Scientist: A lysine sits among the leucines on one helical face of this target, a charge in the middle of a greasy surface. The protein is a DUF465 domain-containing protein from an Acidobacteriota bacterium, possibly just one domain of it.

The target sequence is: MDNKYISERVSSIRQEIEELRNLNEKYRAHNEHAVIEKSAHQNRELRLSQIKQELAIMLKGCGLQLPTP

The starting minibinder, 87 residues long, is: MAKLSKKQKKRIKKARKKGKKRFKELRKLAKLAEKKKIKKEIRKTAKRYEKGFEKALKSLMPNVSPQIVLDIFAFVAELEVLRLLSQ

This is the structural model for those sequences.
């Protein structure tokens, strides 16, 4: 496992998560949304799923796995 | 082959302390949810990931950074909390 690569990627992911959190808070603050806003929200949900999968792969490379529901 | 070094054991102890703080802060995000069901799911999610992180620390390979493992578990937990908050 390349700790430096993983550390740099994890740091980049942290920044991305903070951005996604801010955008989702703005979305959550309104009850009605334009079509463009709904589409952007759907893309953020897809991106969140992709990030989770990437993190799961990194953890599996360490011989570990995420908890199951 | 190699057993955990004293340095690695110190890193694990430090990561466990940081983890308790990090997951406590995730549970606090439940306050942002308006629905009681969502508040409950956020707390349950944070608890599930904290337990998974503690289990991972017990089976950690010698060359694996406990801090990176904490970051991964905490980030995934945060992503799930964000999804719950957006509902």
């Amino acid at each position: 496992m390349d700790n430096k690569y993983i550390s740099e990627r994890v740091s980049s992911i942290r920044q991305e998560i903070e951005e996604l959190r801010n955008l989702n808070e703005k979305y959550r603050a309104h009850n009605e949304h334009a079509v463009i806003e709904k589409s952007a929200h759907q893309n953020r949900e897809l991106r969140l799923s992709q990030i989770k999968q990437e993190l799961a792969i990194m953890l599996k490379g360490c011989g570990l796995q995420l908890p199951t529901p | 082959m190699a057993k955990l070094s004293k340095k690695q054991k110190k890193r694990i102890k430090k990561a466990r302390k940081k983890g308790k703080k990090r997951f406590k802060e995730l549970r606090k995000l439940a306050k942002l949810a308006e629905k009681k069901k969502i508040k409950k799911e956020i707390r349950k999610t944070a608890k599930r990931y904290e337990k998974g992180f503690e289990k991972a620390l017990k089976s950690l390979m010698p060359n694996v950074s406990p801090q990176i493992v904490l970051d991964i578990f905490a980030f995934v937990a945060e992503l799930e909390v964000l999804r719950l908050l957006s509902q």

How do they meet?

Colleague: Mainly through the binder's third helix, which lies along the target's helices and pairs its E80 with that lysine, K52. The binder's second helix touches the target's tail, around L64 to P69. All structures and outcomes here are model predictions, and experiments might show something different.

Scientist: What does I68V do, in the binder's third helix?

Colleague: It is computed to be neutral. Isoleucine rests against the target's N3, I6 and S7, while the shorter valine reaches only I6. The lost contacts apparently matter little, and the starting sequence remains the working design.

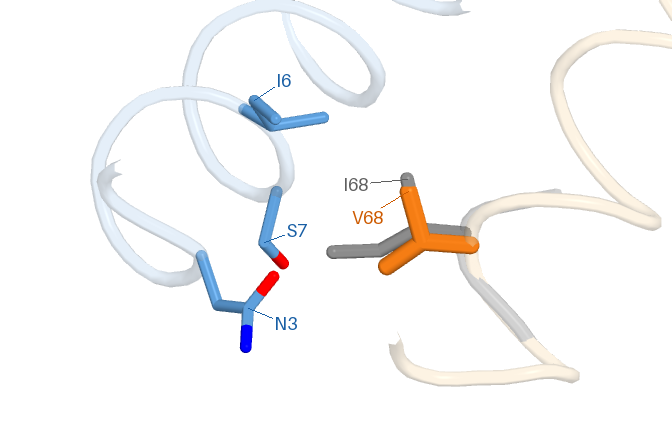
I68V beside target N3, I6 and S7, with the old side chain gray, the new one orange and target residues blue. In every panel, a dashed line is a polar contact in that particular model; a bond that most other predictions lack is treated as absent in the text.

Scientist: And L79V, farther along that helix?

Colleague: The calculation strongly favors it. Leucine contacts the target's I17, L48, I51 and K52, and valine keeps only L48. Meanwhile binder L82 gains target L48 and binder L85 settles against target R28, though binder V64 loses target M1. Perhaps the smaller side chain lets this end of the helix seat better. L79V enters the working design.

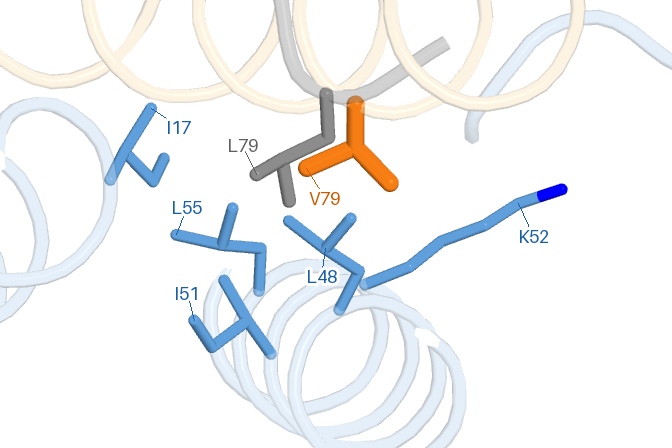
L79V with target I17, L48, I51, K52 and L55.

Scientist: What about E80A, next door?

Colleague: That is computed to be strongly unfavorable. Glutamate lies against the target's K52 and forms a salt bridge with it, which alanine cannot do. The variant has no reliably predicted placement, so its contacts are unknown, but losing the charge pair is a plausible cause. E80 stays.

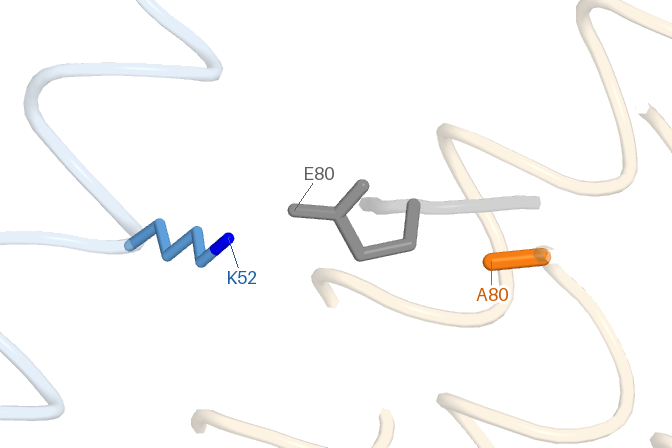
E80A and target K52, with the variant laid onto the earlier design's pose.

Scientist: How does R48V fare, in the binder's second helix?

Colleague: The calculation is indifferent to it. Arginine lies along the target's P67 and P69, and valine retains just P67. The longer reach along the tail seems dispensable, but the substitution is not adopted.

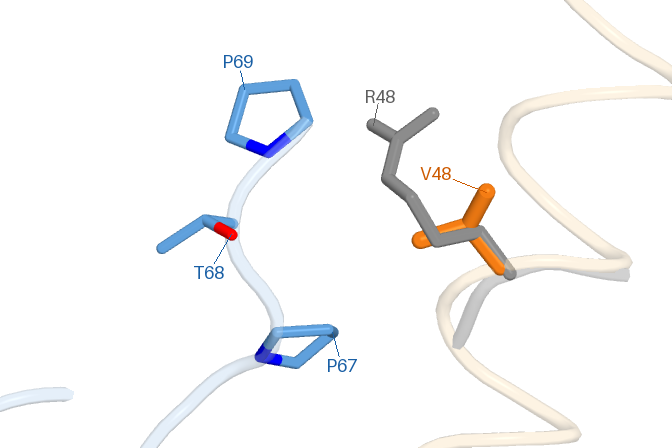
R48V near target P67, T68 and P69.

Scientist: And L60E, in the loop after that helix?

Colleague: It is computed to make little difference. Leucine only grazes the target's L64, and glutamate has no consistent partner, while binder M61 picks up L64. A position this peripheral can presumably hold a charge. The working design keeps leucine.

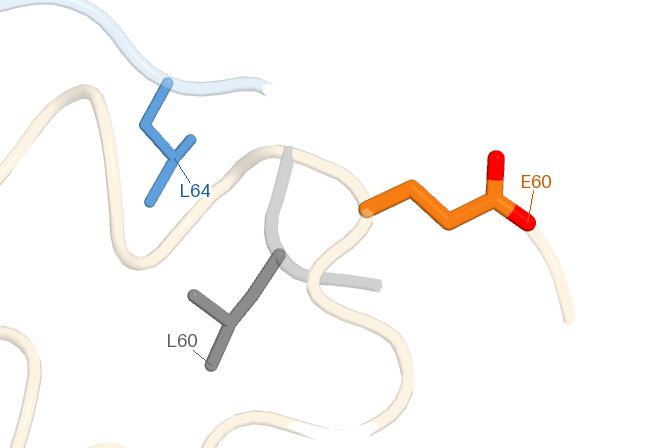
L60E near target L64.

Scientist: What comes of F75Y, back in the third helix?

Colleague: It is neither favored nor disfavored by the calculation. Both rings rest on the target's V10, R14 and I17, and the added hydroxyl makes no new predicted interaction. The variant is set aside.

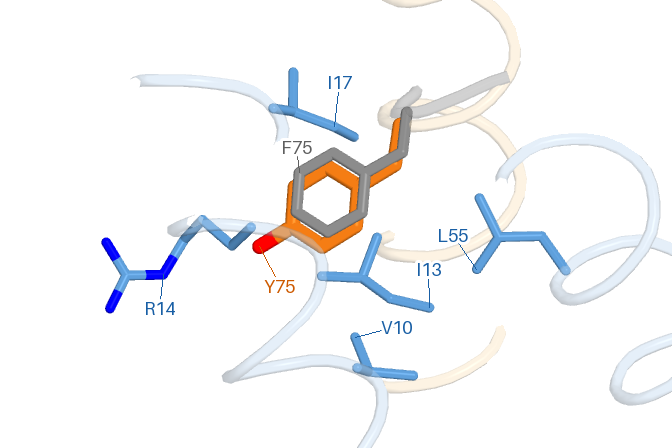
F75Y with target V10, I13, R14, I17 and L55.

Scientist: What does N63S do in the binder's loop?

Colleague: The computed effect is neutral. Asparagine and serine both make a backbone hydrogen bond to the target's N3, a kind of bond that need not depend on the side chain. Binder Y49 also gains target L66, without evident benefit. N63 remains.

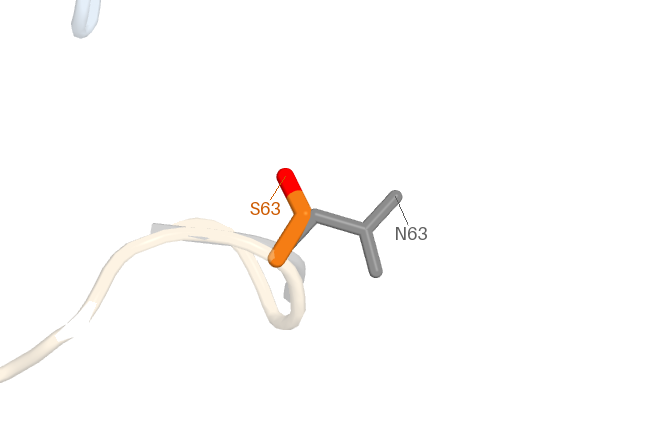
N63S, with no target residue close enough to be drawn.

Scientist: And I72G, in the third helix?

Colleague: It is disfavored by the calculation. Isoleucine nestles against the target's L55 and L59, which glycine scarcely reaches, and binder I68 loses target S7. Glycine probably leaves a hydrophobic gap, and it also tends to destabilize helices. I72 is kept.

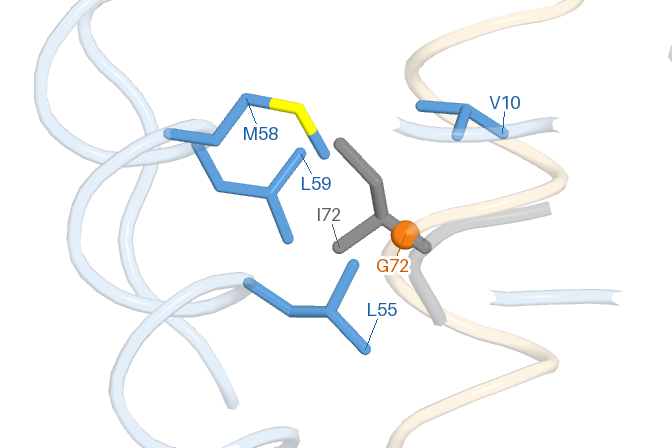
I72G with target V10, L55, M58 and L59.

Scientist: What about S86Q, near the binder's C terminus?

Colleague: That is computed to be about even. Serine hydrogen-bonds to the target's E45. Glutamine instead touches target N24 and hydrogen-bonds to H41, while binder L85 loses target R28. It looks like an equal exchange of polar contacts, and serine stays.

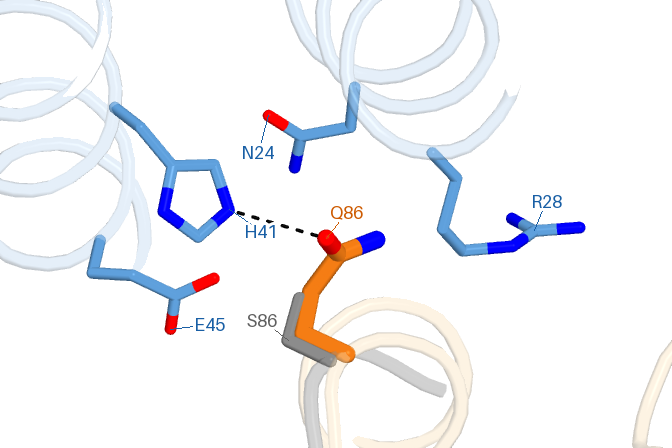
S86Q among target N24, R28, H41 and E45.

Scientist: How does I72V come out?

Colleague: The calculation strongly disfavors it. Valine still contacts the target's L55 and L59, as isoleucine does, so the contacts don't explain the result. Nor does lost bulk alone, since glycine costs less. The working design retains isoleucine.

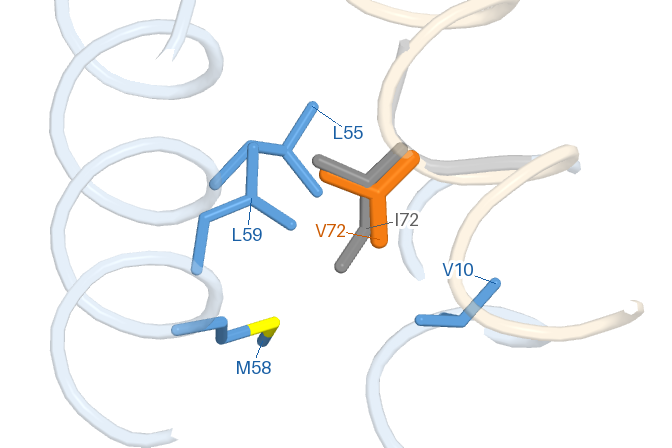
I72V with target V10, L55, M58 and L59.

Scientist: And reversing a charge in that helix, with E78R?

Colleague: It is computed to be very unfavorable. In the working design, glutamate touches the target's I17 and forms a salt bridge with R21. Arginine gives up both and pairs with target E18, but puts its positive charge near R21. Binder L82 also loses target L48, while binder R83 gains target S49. The new salt bridge seemingly cannot offset the repulsion and lost packing, so E78 remains.

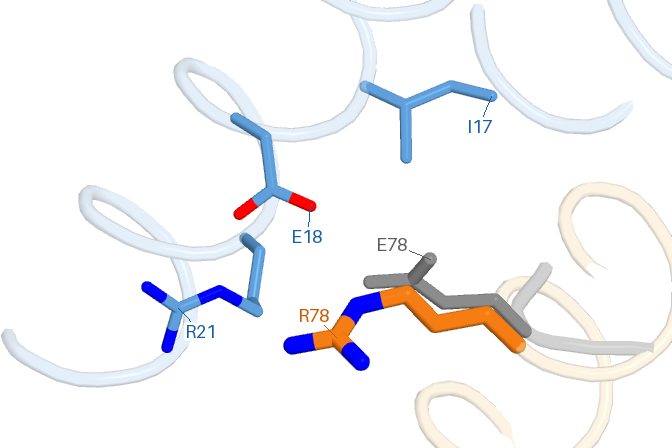
E78R beside target I17, E18 and R21.

Scientist: What happens with Y49W, in the second helix?

Colleague: The calculation disfavors it. Tyrosine sits on the target's P67, and tryptophan covers both L66 and P67. However, binder R48 loses target P67 and binder F73 loses target L66. The larger ring may gain its contact by displacing its neighbors. Y49 stays.

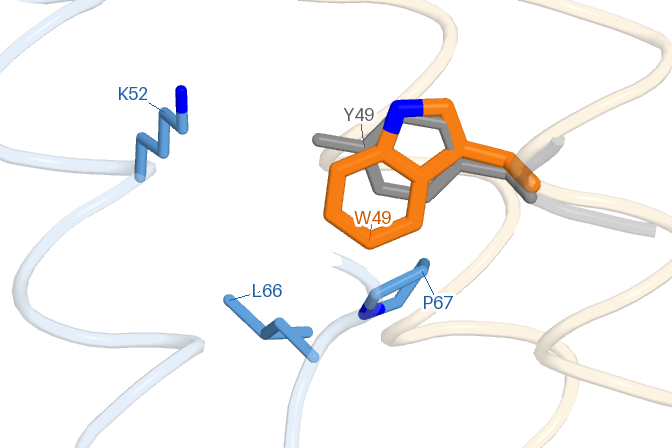
Y49W with target K52, L66 and P67.

Scientist: And I72W?

Colleague: That substitution is computed to be highly unfavorable. Tryptophan keeps the target's L55 and L59 and adds V10, M58 and C62. Binder F75 gains target I13 and L55, while binder I68 loses target S7. More contact need not mean better fit. With glycine, valine and tryptophan all falling short, I infer that this spot suits isoleucine's particular shape, and it is retained.

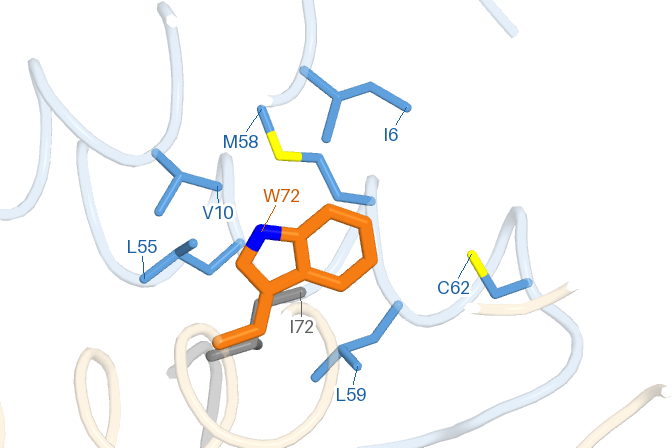
I72W among target I6, V10, L55, M58, L59 and C62.

Scientist: What about F73Y, beside it?

Colleague: The calculation rates it about the same. Phenylalanine contacts the target's L59, L66 and P67. Tyrosine gives up L66 but hydrogen-bonds to the backbone of target Q65. The gain and loss may cancel, and F73 is kept.

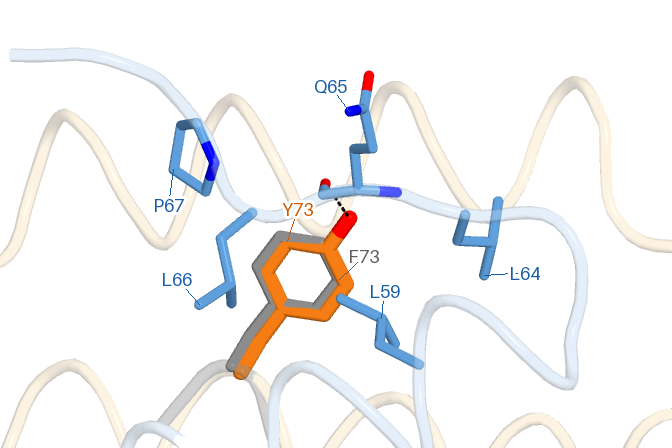
F73Y with target L59, L64, Q65, L66 and P67.

Scientist: How does F75E fare?

Colleague: It is favored by the calculation. Glutamate drops the ring's contact with the target's V10, but still lies against R14 and I17 and adds a salt bridge to R14. Binder V64 and I68 also pick up target M1 and N3, respectively. Since tyrosine changes little here, the benefit probably comes from answering the arginine's charge. F75E joins L79V in the working design.

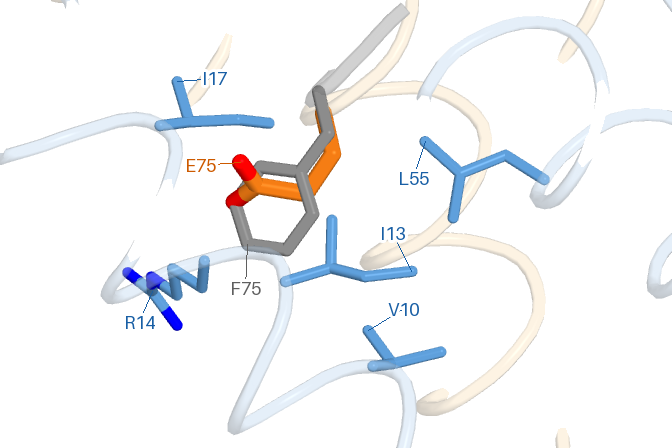
F75E with target V10, I13, R14, I17 and L55.

Scientist: And N63Y, in the loop?

Colleague: It is computed to be neutral. Asparagine now only brushes the target's M1 and N3, while tyrosine makes a backbone hydrogen bond to N3. Elsewhere, binder E78 comes near the similarly charged target E18, and binder R83 is no longer close to target K52. These shifts bring no net gain, and the variant is left aside.

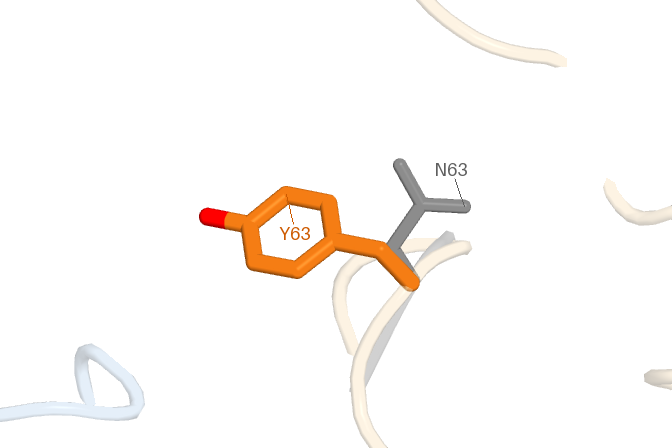
N63Y, with no target residue near enough to be shown.

Scientist: What does N63S do now that E75 is present?

Colleague: Again the calculation has no preference. Asparagine's faint contact with the target's M1 and N3 becomes serine's faint contact with N3. Side-chain identity seems to matter little here, and N63 stays.

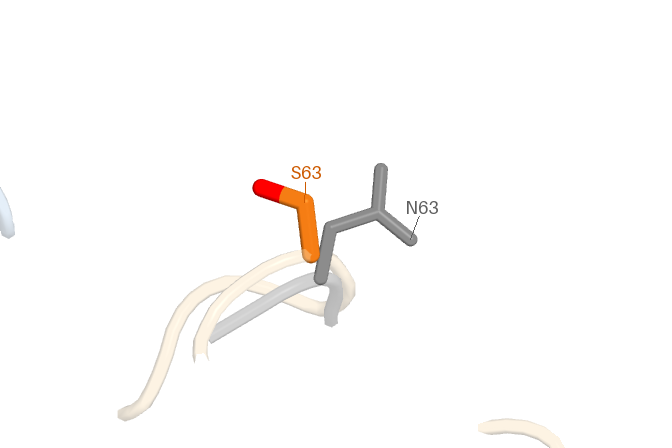
N63S in the design carrying E75, with no target residue close enough to be drawn.

Scientist: And R83Q, in the third helix?

Colleague: It is computed to be favorable. Arginine holds a positive charge near the target's K52. Uncharged glutamine rests on target L48 and hydrogen-bonds to S49 and K52, and binder V79 gains contact with K52. Replacing repulsion with hydrogen bonds probably accounts for the gain. R83Q is carried forward.

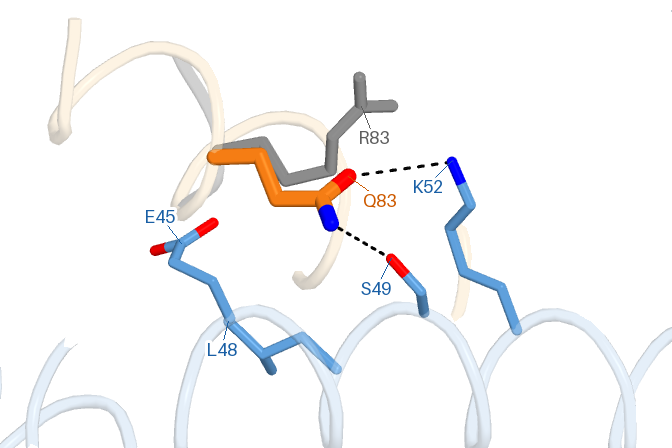
R83Q with target E45, L48, S49 and K52.

Scientist: Which design is best overall?

Colleague: The one combining L79V, F75E and R83Q. The calculation strongly favors it over the start and predicts its interface with confidence.

Its sequence is: MAKLSKKQKKRIKKARKKGKKRFKELRKLAKLAEKKKIKKEIRKTAKRYEKGFEKALKSLMPNVSPQIVLDIFAEVAEVEVLQLLSQ

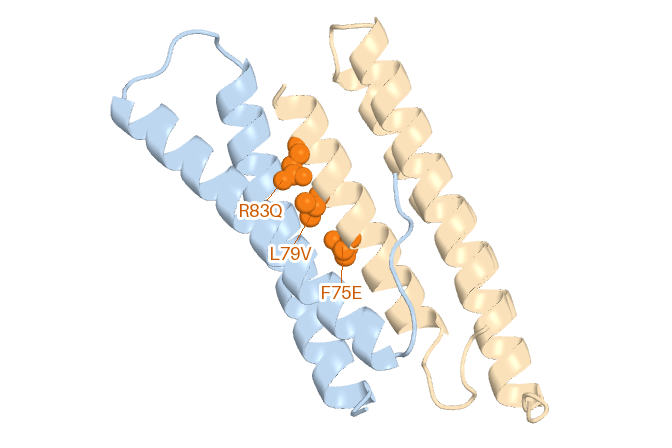
The whole final complex, with the target pale blue, the binder pale orange and side chains that differ from the start as orange spheres.

Scientist: So what does this target want from a binder?

Colleague: The predictions favor a helix that combines well-fitted hydrophobic side chains with acidic partners for the target's positive charges. Binder I72 belongs against target L55 and L59, and valine is preferred to leucine at binder position 79, near target L48. Binder E75, E78 and E80 answer the target's R14, R21 and K52, respectively, and a neutral hydrogen-bonding glutamine suits binder position 83. Against the target's tail, the predictions accept phenylalanine or tyrosine at binder position 73 and prefer tyrosine to tryptophan at 49. Binder positions 48, 60, 63, 68 and 86 tolerate the substitutions tried.

For predicted binding, avoid removing the binder's E80, placing arginine near the target's R21 or K52, shrinking or enlarging binder I72, and adding bulk just to touch more of the target.